Client: The target is an RNA-binding protein from Actinomycetes: MAEQLTKWSVTDGTVVRHMHYGLRVQIPSGEIGVVDRVDIADNYVNPADWPAIGSVVTVVGAGYAGSQLRLSTRPSHLDEARARTASTGEATARAGAEDLKGTQRVRPGEATR

The starting antibody Fv, numbered sequentially along each chain, is: VH: QVQLQESGPGLVKPSETLSLTCTVSGFLNPSDNPHWVRQAPGKGLEWLGVIYALEVPLYNTPFTSRLTISVDTSKNQFSLKLSSVTAADTAVYYCARKDSRFNIHWGQGTLVTVSS VL: EIVLTQSPDFQSVTPKEKVTITCRASQSVKKYLHWYQQKPDQSPKLLIKHTSKLESGIPSRFSGSGSGTDFTLTINSLEAEDAATYYCQQTYVGPWTFGQGTKLEIK

Co-folded model of the target and the binder:
Amino acid sequence: MAEQLTKWSVTDGTVVRHMHYGLRVQIPSGEIGVVDRVDIADNYVNPADWPAIGSVVTVVGAGYAGSQLRLSTRPSHLDEARARTASTGEATARAGAEDLKGTQRVRPGEATR
Amino acid sequence: QVQLQESGPGLVKPSETLSLTCTVSGFLNPSDNPHWVRQAPGKGLEWLGVIYALEVPLYNTPFTSRLTISVDTSKNQFSLKLSSVTAADTAVYYCARKDSRFNIHWGQGTLVTVSS
Amino acid sequence: EIVLTQSPDFQSVTPKEKVTITCRASQSVKKYLHWYQQKPDQSPKLLIKHTSKLESGIPSRFSGSGSGTDFTLTINSLEAEDAATYYCQQTYVGPWTFGQGTKLEIK
């Protein structure tokens, strides 16, 4: 199995189709994921106002339903994803100078995201 | 490296269908997005359309009724058909292959003249 | 439809001089603005992608800047080989569009 997009990853994608259920979006790997219409924004969006086919959108990985990649363009999901990345970066920086004590710890470079 | 080559008739009669094929030296993958671009003599570049992930076309607005882009993955080819041509469709036609990371390769271009 | 307007349409320039070409979008294309060079009878050649990212193999005298609606291609010390037509292109919103082109000639 080729590498899957991890949940909460942030990437850009291109809207390649509108469906009644939402958007099909191609991410940099070439994989096509689905943004459910309820995950386009935090509030209702009229289909006439959905991102246009051929547009670039920022997407958040939402896991897989079987082999189908799920994505979100909700601002709240993007904020959460970026908060997770910032927390990981800070924890890595704090752990980066120490190989202090305890046997179970995150090595500084390995936790960097 | 990856090479693209346009092929097809250089002369097409008015009202007929212009038909071109682009052959890719490597494999066409679902990550590829084939494009067609043209350039009338002495004029600028005009984007015609794309076929996303080898299956979903998007055409430039003036061409939506006349243009078809298709793919034959078994031959590593994609094609252009432009119906009801006029002299205004005389141009050099370029194929291009662009992936999702904006790595782009162009064909050399082929002149198509629309004339009686 | 996003219209890209380049300026100037044509410029005759002296080698070693700094050249600036602008591209104005009718609405924001964010960073998704790219620059191509095209010499007579050749395919377009990508110079800069995503506003300012220099493509591999392109001389460092080329640079790009801008954001949103206003973008600039700069050639810091023009070489004779830089005589060509330059196009901007946006890929933020489909259908994609090109600017009308800027032709540079060397005196």

Consultant: Every structure and outcome here is a prediction, with no binding measurement behind it.

Client: What does heavy P57T do?

Consultant: It brings a large predicted loss. Heavy Pro57 in CDR-H2 has no stable target contact, yet the variant cannot be placed reliably. Proline's rigidity may help shape the loop.

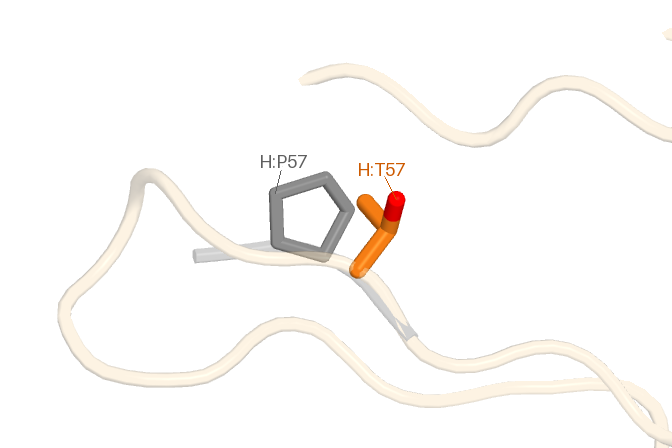
Heavy P57T, with the old side chain gray and the new orange; target residues, otherwise blue, are too distant to appear. Throughout, dashed lines are the polar contacts of just the one model drawn; some don't hold up in repeat predictions, and the text doesn't count them.

Client: How about heavy N33G and R101P with light K31F and Y32N?

Consultant: They are predicted to impair binding severely. Originally, heavy Asn33 hydrogen-bonds to target Gln26, heavy Arg101 to target Pro28's backbone, and light Tyr32 to target Asp12, which light Lys31 grazes. No dependable pose remains, perhaps because three bonding side chains go together.

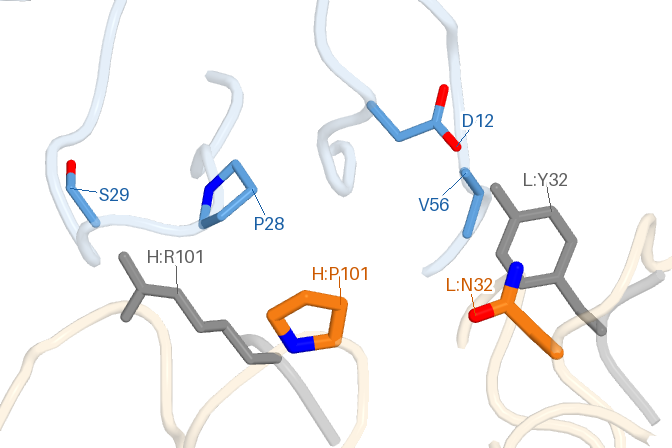
Heavy R101P and light Y32N, overlaid on the earlier pose, with target Asp12, Pro28 and Val56.

Client: And heavy E55A?

Consultant: Predicted binding is about unchanged, so the starting design stays. Heavy Glu55's salt bridge to target Arg24 disappears, while heavy Tyr52 gains contact with target Ile53, and heavy Ser100 adds contacts with target Gln26 and Pro28, possibly compensating.

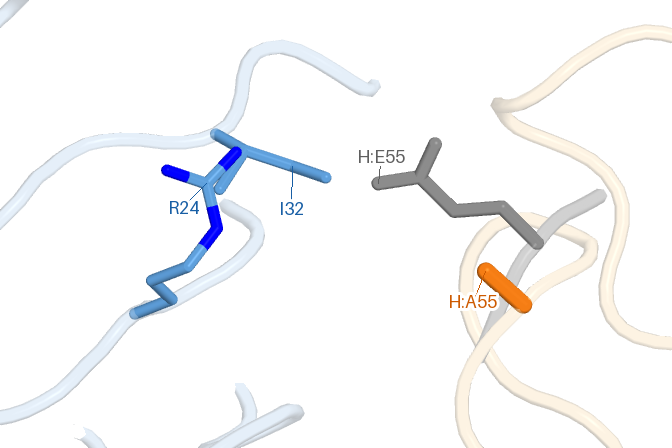
Heavy E55A beside target Arg24 and Ile32.

Client: What about heavy Y52R with light T91D?

Consultant: The predicted loss is large, and the pose uncertain. Heavy Tyr52 originally lies against target Thr14, Val16 and Gly54, while light Thr91 skims target Gly54 and Val56. This uncharged patch may accommodate charges poorly.

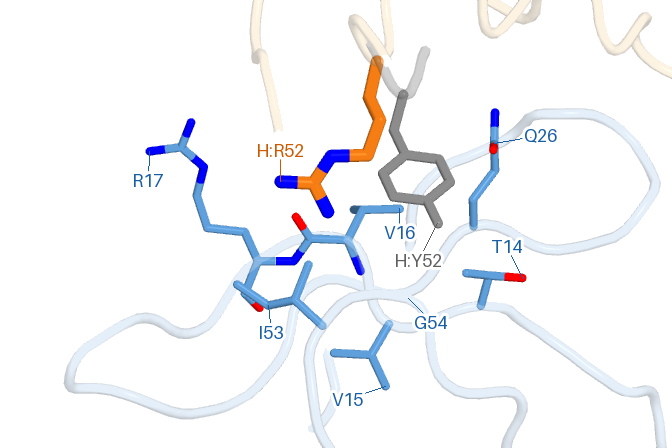
Heavy Y52R, overlaid on the earlier pose, with target Thr14, Val16 and Gly54.

Client: Heavy S31Y and S100N, plus light K53T and G94A?

Consultant: A large predicted loss follows, without a reliable pose. Heavy Ser31 and Ser100 sit by the target's Gln26–Gly30 stretch, and light Gly94 bonds backbone to backbone with target Gly54. Larger residues may crowd these spots. Light Lys53 has no lasting contact.

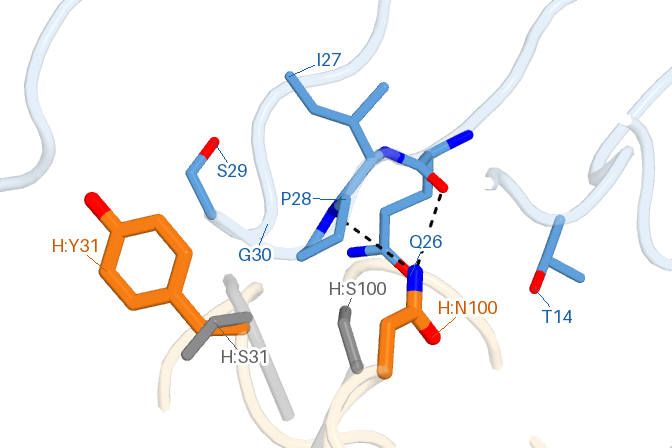
Heavy S100N and S31Y near target Gln26 through Gly30.

Client: Suppose we combine heavy S31N and R101T with light Y92W and G94L?

Consultant: That is predicted to impair binding greatly, leaving the placement unresolved. Threonine may fall short of target Pro28, and the light changes may disturb CDR-L3's backbone bonds to target Gly54 and Val56. No single change can be blamed.

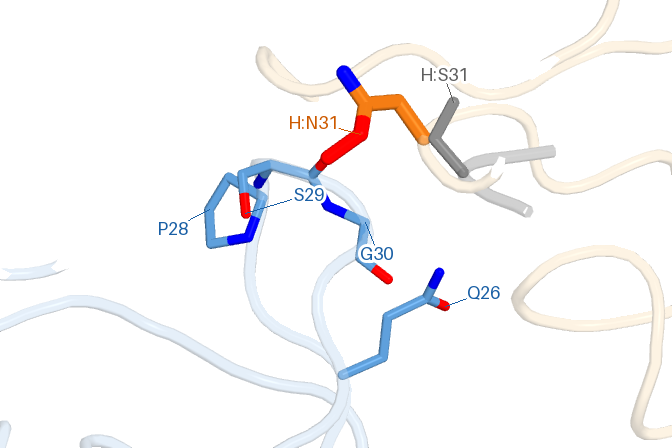
Heavy S31N near target Gln26, Ser29 and Gly30.

Client: How does heavy L58K fare with light T91S, Y92N and V93L?

Consultant: It shows a large predicted loss and no trustworthy pose. Heavy Leu58 normally covers target Ile53, and light Tyr92 covers target Val56; polar replacements probably suit these hydrophobic partners less. Light Thr91 and Val93 make only glancing contact.

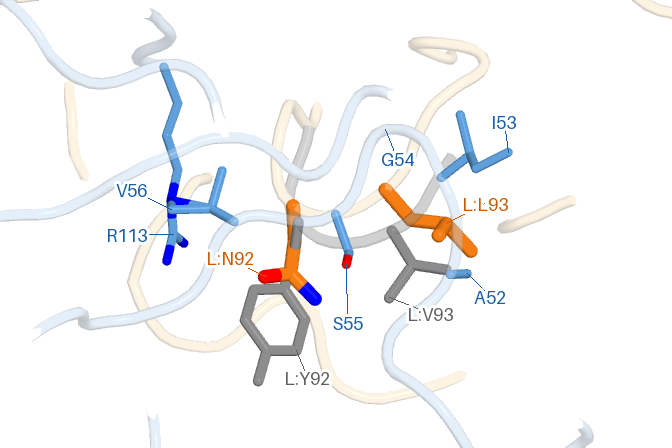
Light Y92N and V93L near target Ile53 through Val56.

Client: What happens with heavy V56T?

Consultant: It gives a predicted gain and becomes the current lead. Valine rests against target Arg17, whereas the similarly sized threonine meets target Val16 and hydrogen-bonds to its backbone. The added hydroxyl plausibly satisfies an exposed strand edge. Heavy Ser31 also gains contacts with target Gln26 and Gly30, and heavy Tyr52 with target Ile53.

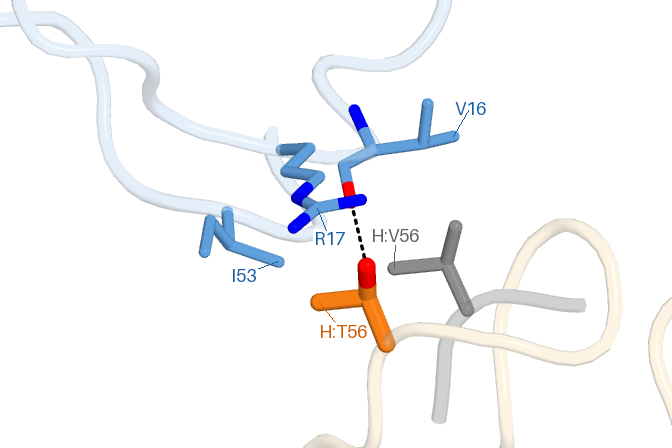
Heavy V56T beside target Val16, Arg17 and Ile53.

Client: And light Y92F?

Consultant: The prediction is essentially level, so tyrosine stays. Both rings rest on target Val56 and keep the backbone hydrogen bond to it, suggesting the hydroxyl is dispensable.

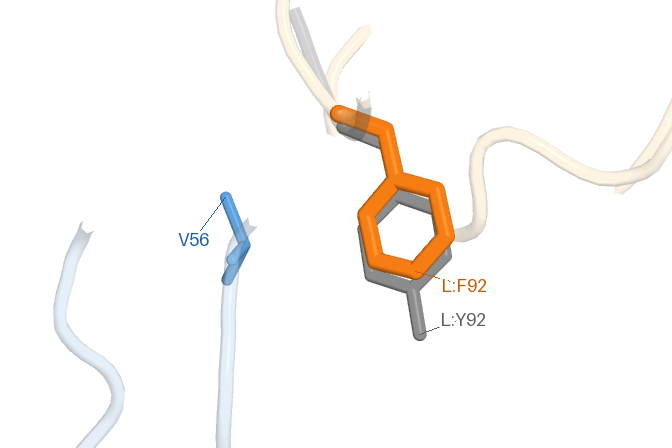
Light Y92F beside target Val56.

Client: What about heavy R101Y?

Consultant: It is predicted to impair binding sharply. Tyrosine still touches target Pro28 but loses arginine's hydrogen bond to its backbone. Heavy Ser100 also loses contacts with target Gln26 and Ile27, and heavy Glu55 loses the salt bridge it now makes with target Arg17. Arginine may anchor CDR-H3 and steady the wider interface.

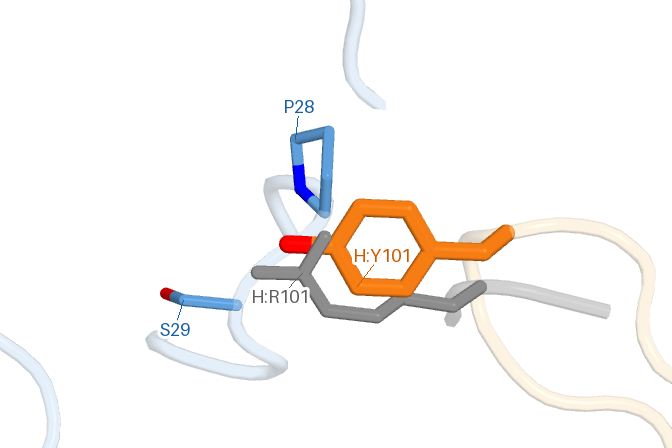
Heavy R101Y beside target Pro28 and Ser29.

Client: Heavy E55A and R101H, together with light Y32I and Y92D?

Consultant: This variant has a large predicted loss and no settled pose. Histidine lacks arginine's reach toward target Pro28, and both light-chain rings over target Val56 vanish, either of which could matter. Heavy E55A alone is neutral in the starting design.

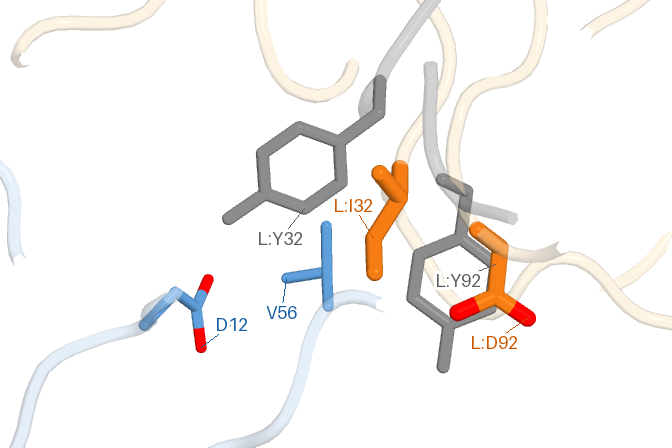
Light Y92D and Y32I near target Asp12 and Val56.

Client: What comes of heavy Y52F with light K30R?

Consultant: The pair is predicted to improve binding and becomes the current lead. Heavy Phe52 keeps tyrosine's packing on target Thr14, Val16, Ile53 and Gly54. Light Arg30 forms a salt bridge with target Asp12, where lysine has no stable contact. Light Trp96 gains a hydrogen bond to target Gly54, while heavy Ser100 loses one to target Ile27. The new bridge may help, but neither change is isolated.

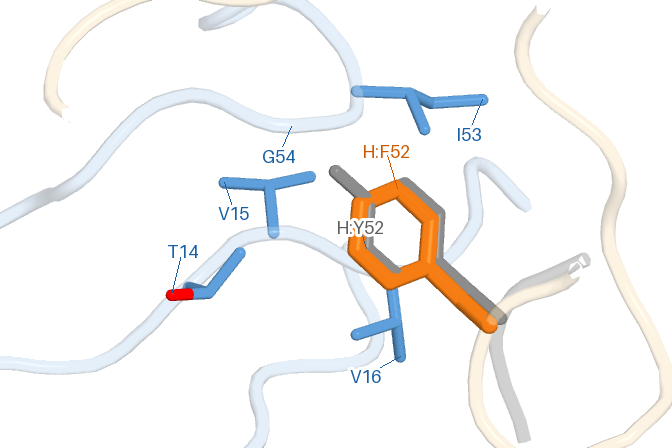
Heavy Y52F among target Thr14, Val16, Ile53 and Gly54.

Client: And heavy E55D and S100A with light V93N and W96Y?

Consultant: Together they yield a predicted gain, making this the current lead. Heavy Asp55 keeps the bridge to target Arg17. Heavy Ala100 still fits against target Gln26 and Pro28, without serine's hydrogen bonds. Light Tyr96 retains the bond to target Gly54's backbone and adds packing there, although light Gly94 loses its own bond. Light Asn93 remains peripheral. The contacts don't clearly explain the gain.

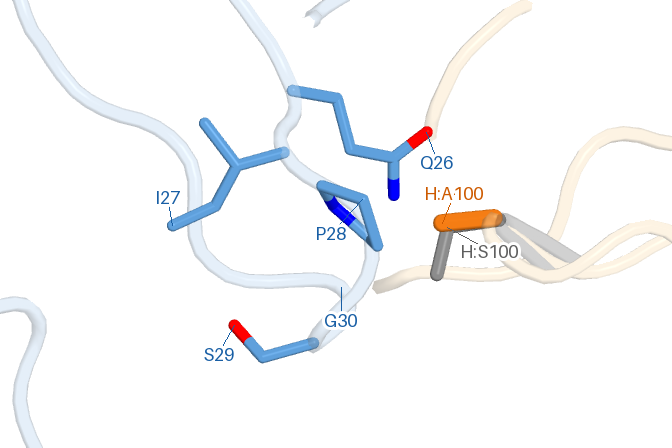
Heavy S100A beside target Gln26 through Gly30.

Client: How about heavy S31M, F52L and T56R with light Y32H?

Consultant: The result is a large predicted loss. Of the ring's partners, heavy Leu52 keeps only target Val16, which heavy Arg56 no longer touches. The pose shifts, and heavy Asn33 loses its bond to target Gln26. Heavy Met31 and light His32 preserve their positions' hydrogen bonds, so reduced CDR-H2 packing is a plausible cause.

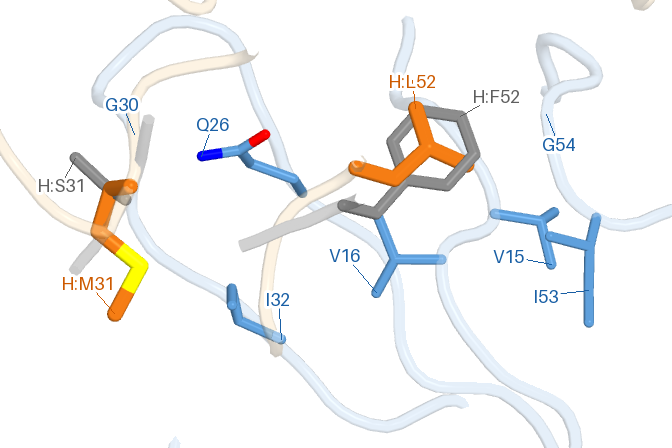
Heavy F52L and S31M near target Val16, Gln26, Ile32 and Ile53.

Client: Heavy N33Y, F52Q and T56F, plus light Y92V?

Consultant: They are predicted to impair binding greatly, with no convincing placement. Rings leave the patches around target Val16 and Val56, while bulky residues replace heavy Asn33 and Thr56, probably spoiling the fit.

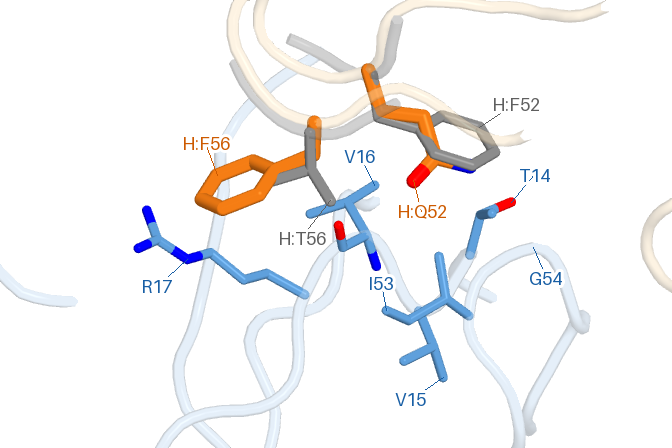
Heavy F52Q and T56F, overlaid on the earlier pose, with target Val16, Arg17 and Ile53.

Client: What about heavy A100V with light Y32T, Y92N and N93H?

Consultant: That is a large predicted loss. Heavy Val100 trades target Gln26 and Pro28 for Gly30. Light Thr32 loses target Asp12 and only grazes target Val56, where light Asn92 keeps just the backbone bond. New hydrogen bonds, from light His93 to target Ser55 and light Arg30 to target Val56 and Thr58, apparently cannot compensate.

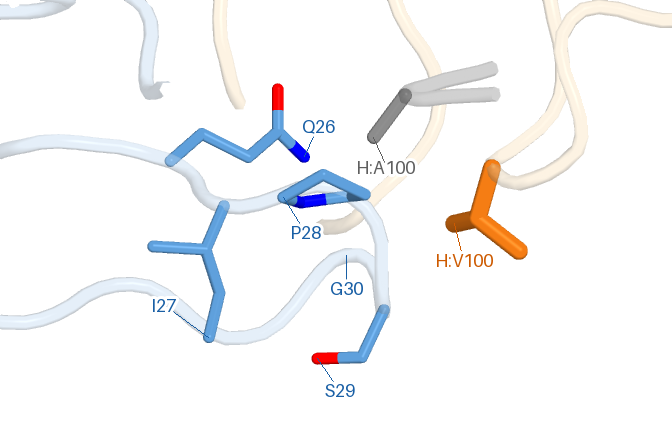
Heavy A100V near target Gln26, Pro28 and Gly30.

Client: And light Y96F?

Consultant: Predicted binding holds about steady, and the current lead stays. Phenylalanine loses the hydrogen bond to target Gly54 but still lies against it, suggesting that bond adds little.

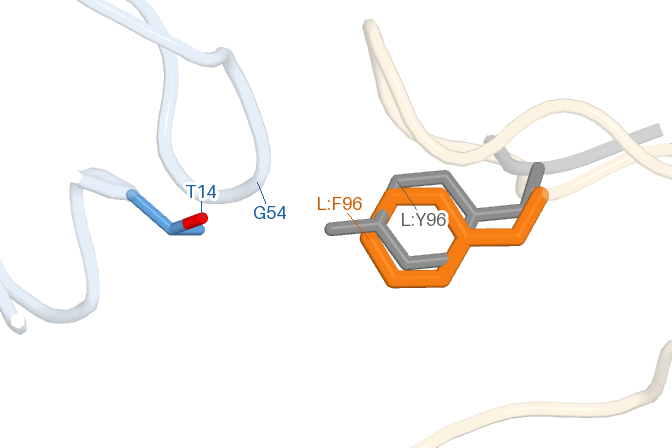
Light Y96F beside target Thr14 and Gly54.

Client: What do heavy S31R and T56S do?

Consultant: They make little predicted difference and are not kept. Heavy Arg31 preserves the backbone bond to target Gln26 and contact with target Gly30. Heavy Ser56 exchanges packing on target Val16 and Ile53 for Arg17, and bonds to target Val16's backbone, which threonine no longer does in the current lead. These effects may cancel.

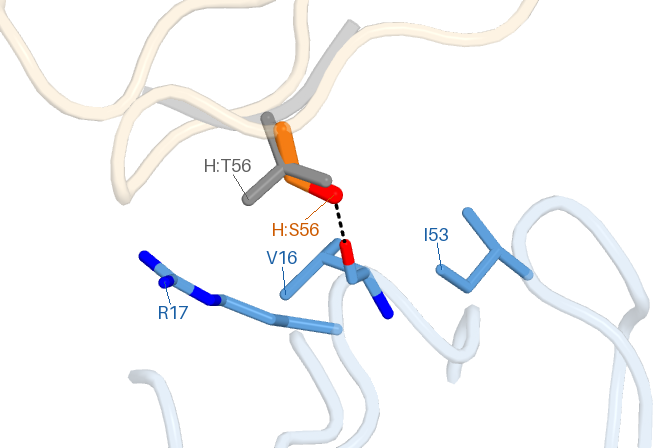
Heavy T56S beside target Val16, Arg17 and Ile53.

Client: Which design is best overall?

Consultant: The one carrying heavy Y52F, E55D, V56T and S100A with light K30R, V93N and W96Y, a large predicted gain over the start: VH: QVQLQESGPGLVKPSETLSLTCTVSGFLNPSDNPHWVRQAPGKGLEWLGVIFALDTPLYNTPFTSRLTISVDTSKNQFSLKLSSVTAADTAVYYCARKDARFNIHWGQGTLVTVSS VL: EIVLTQSPDFQSVTPKEKVTITCRASQSVRKYLHWYQQKPDQSPKLLIKHTSKLESGIPSRFSGSGSGTDFTLTINSLEAEDAATYYCQQTYNGPYTFGQGTKLEIK

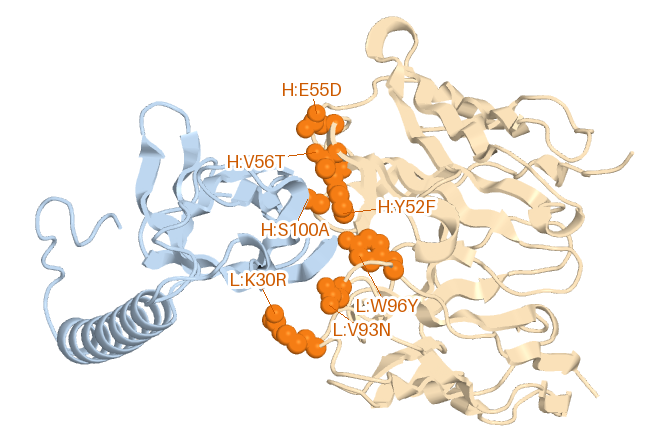
The final complex, with the target pale blue, the binder pale orange and changed side chains as orange spheres.

Client: So what does this target want from a binder?

Consultant: The predictions favor aromatic rings against its strands: heavy 52 over target Val16 and Ile53, light 32 and 92 over target Val56, and light 96 at target Gly54. Hydroxyls appear optional at heavy 52 and light 92 and 96.

Around these, they favor heavy Arg101 at target Pro28, heavy Asn33 at target Gln26, a small hydroxyl-bearing residue at heavy 56 and a small residue at heavy 100. Light Arg30 and heavy Asp55 complement target Asp12 and Arg17, though their separate value is uncertain.

Avoid replacing heavy Pro57 or Arg101, where single changes bring large predicted losses. The combined variants also argue against removing the rings or crowding heavy 33, 56 and 100.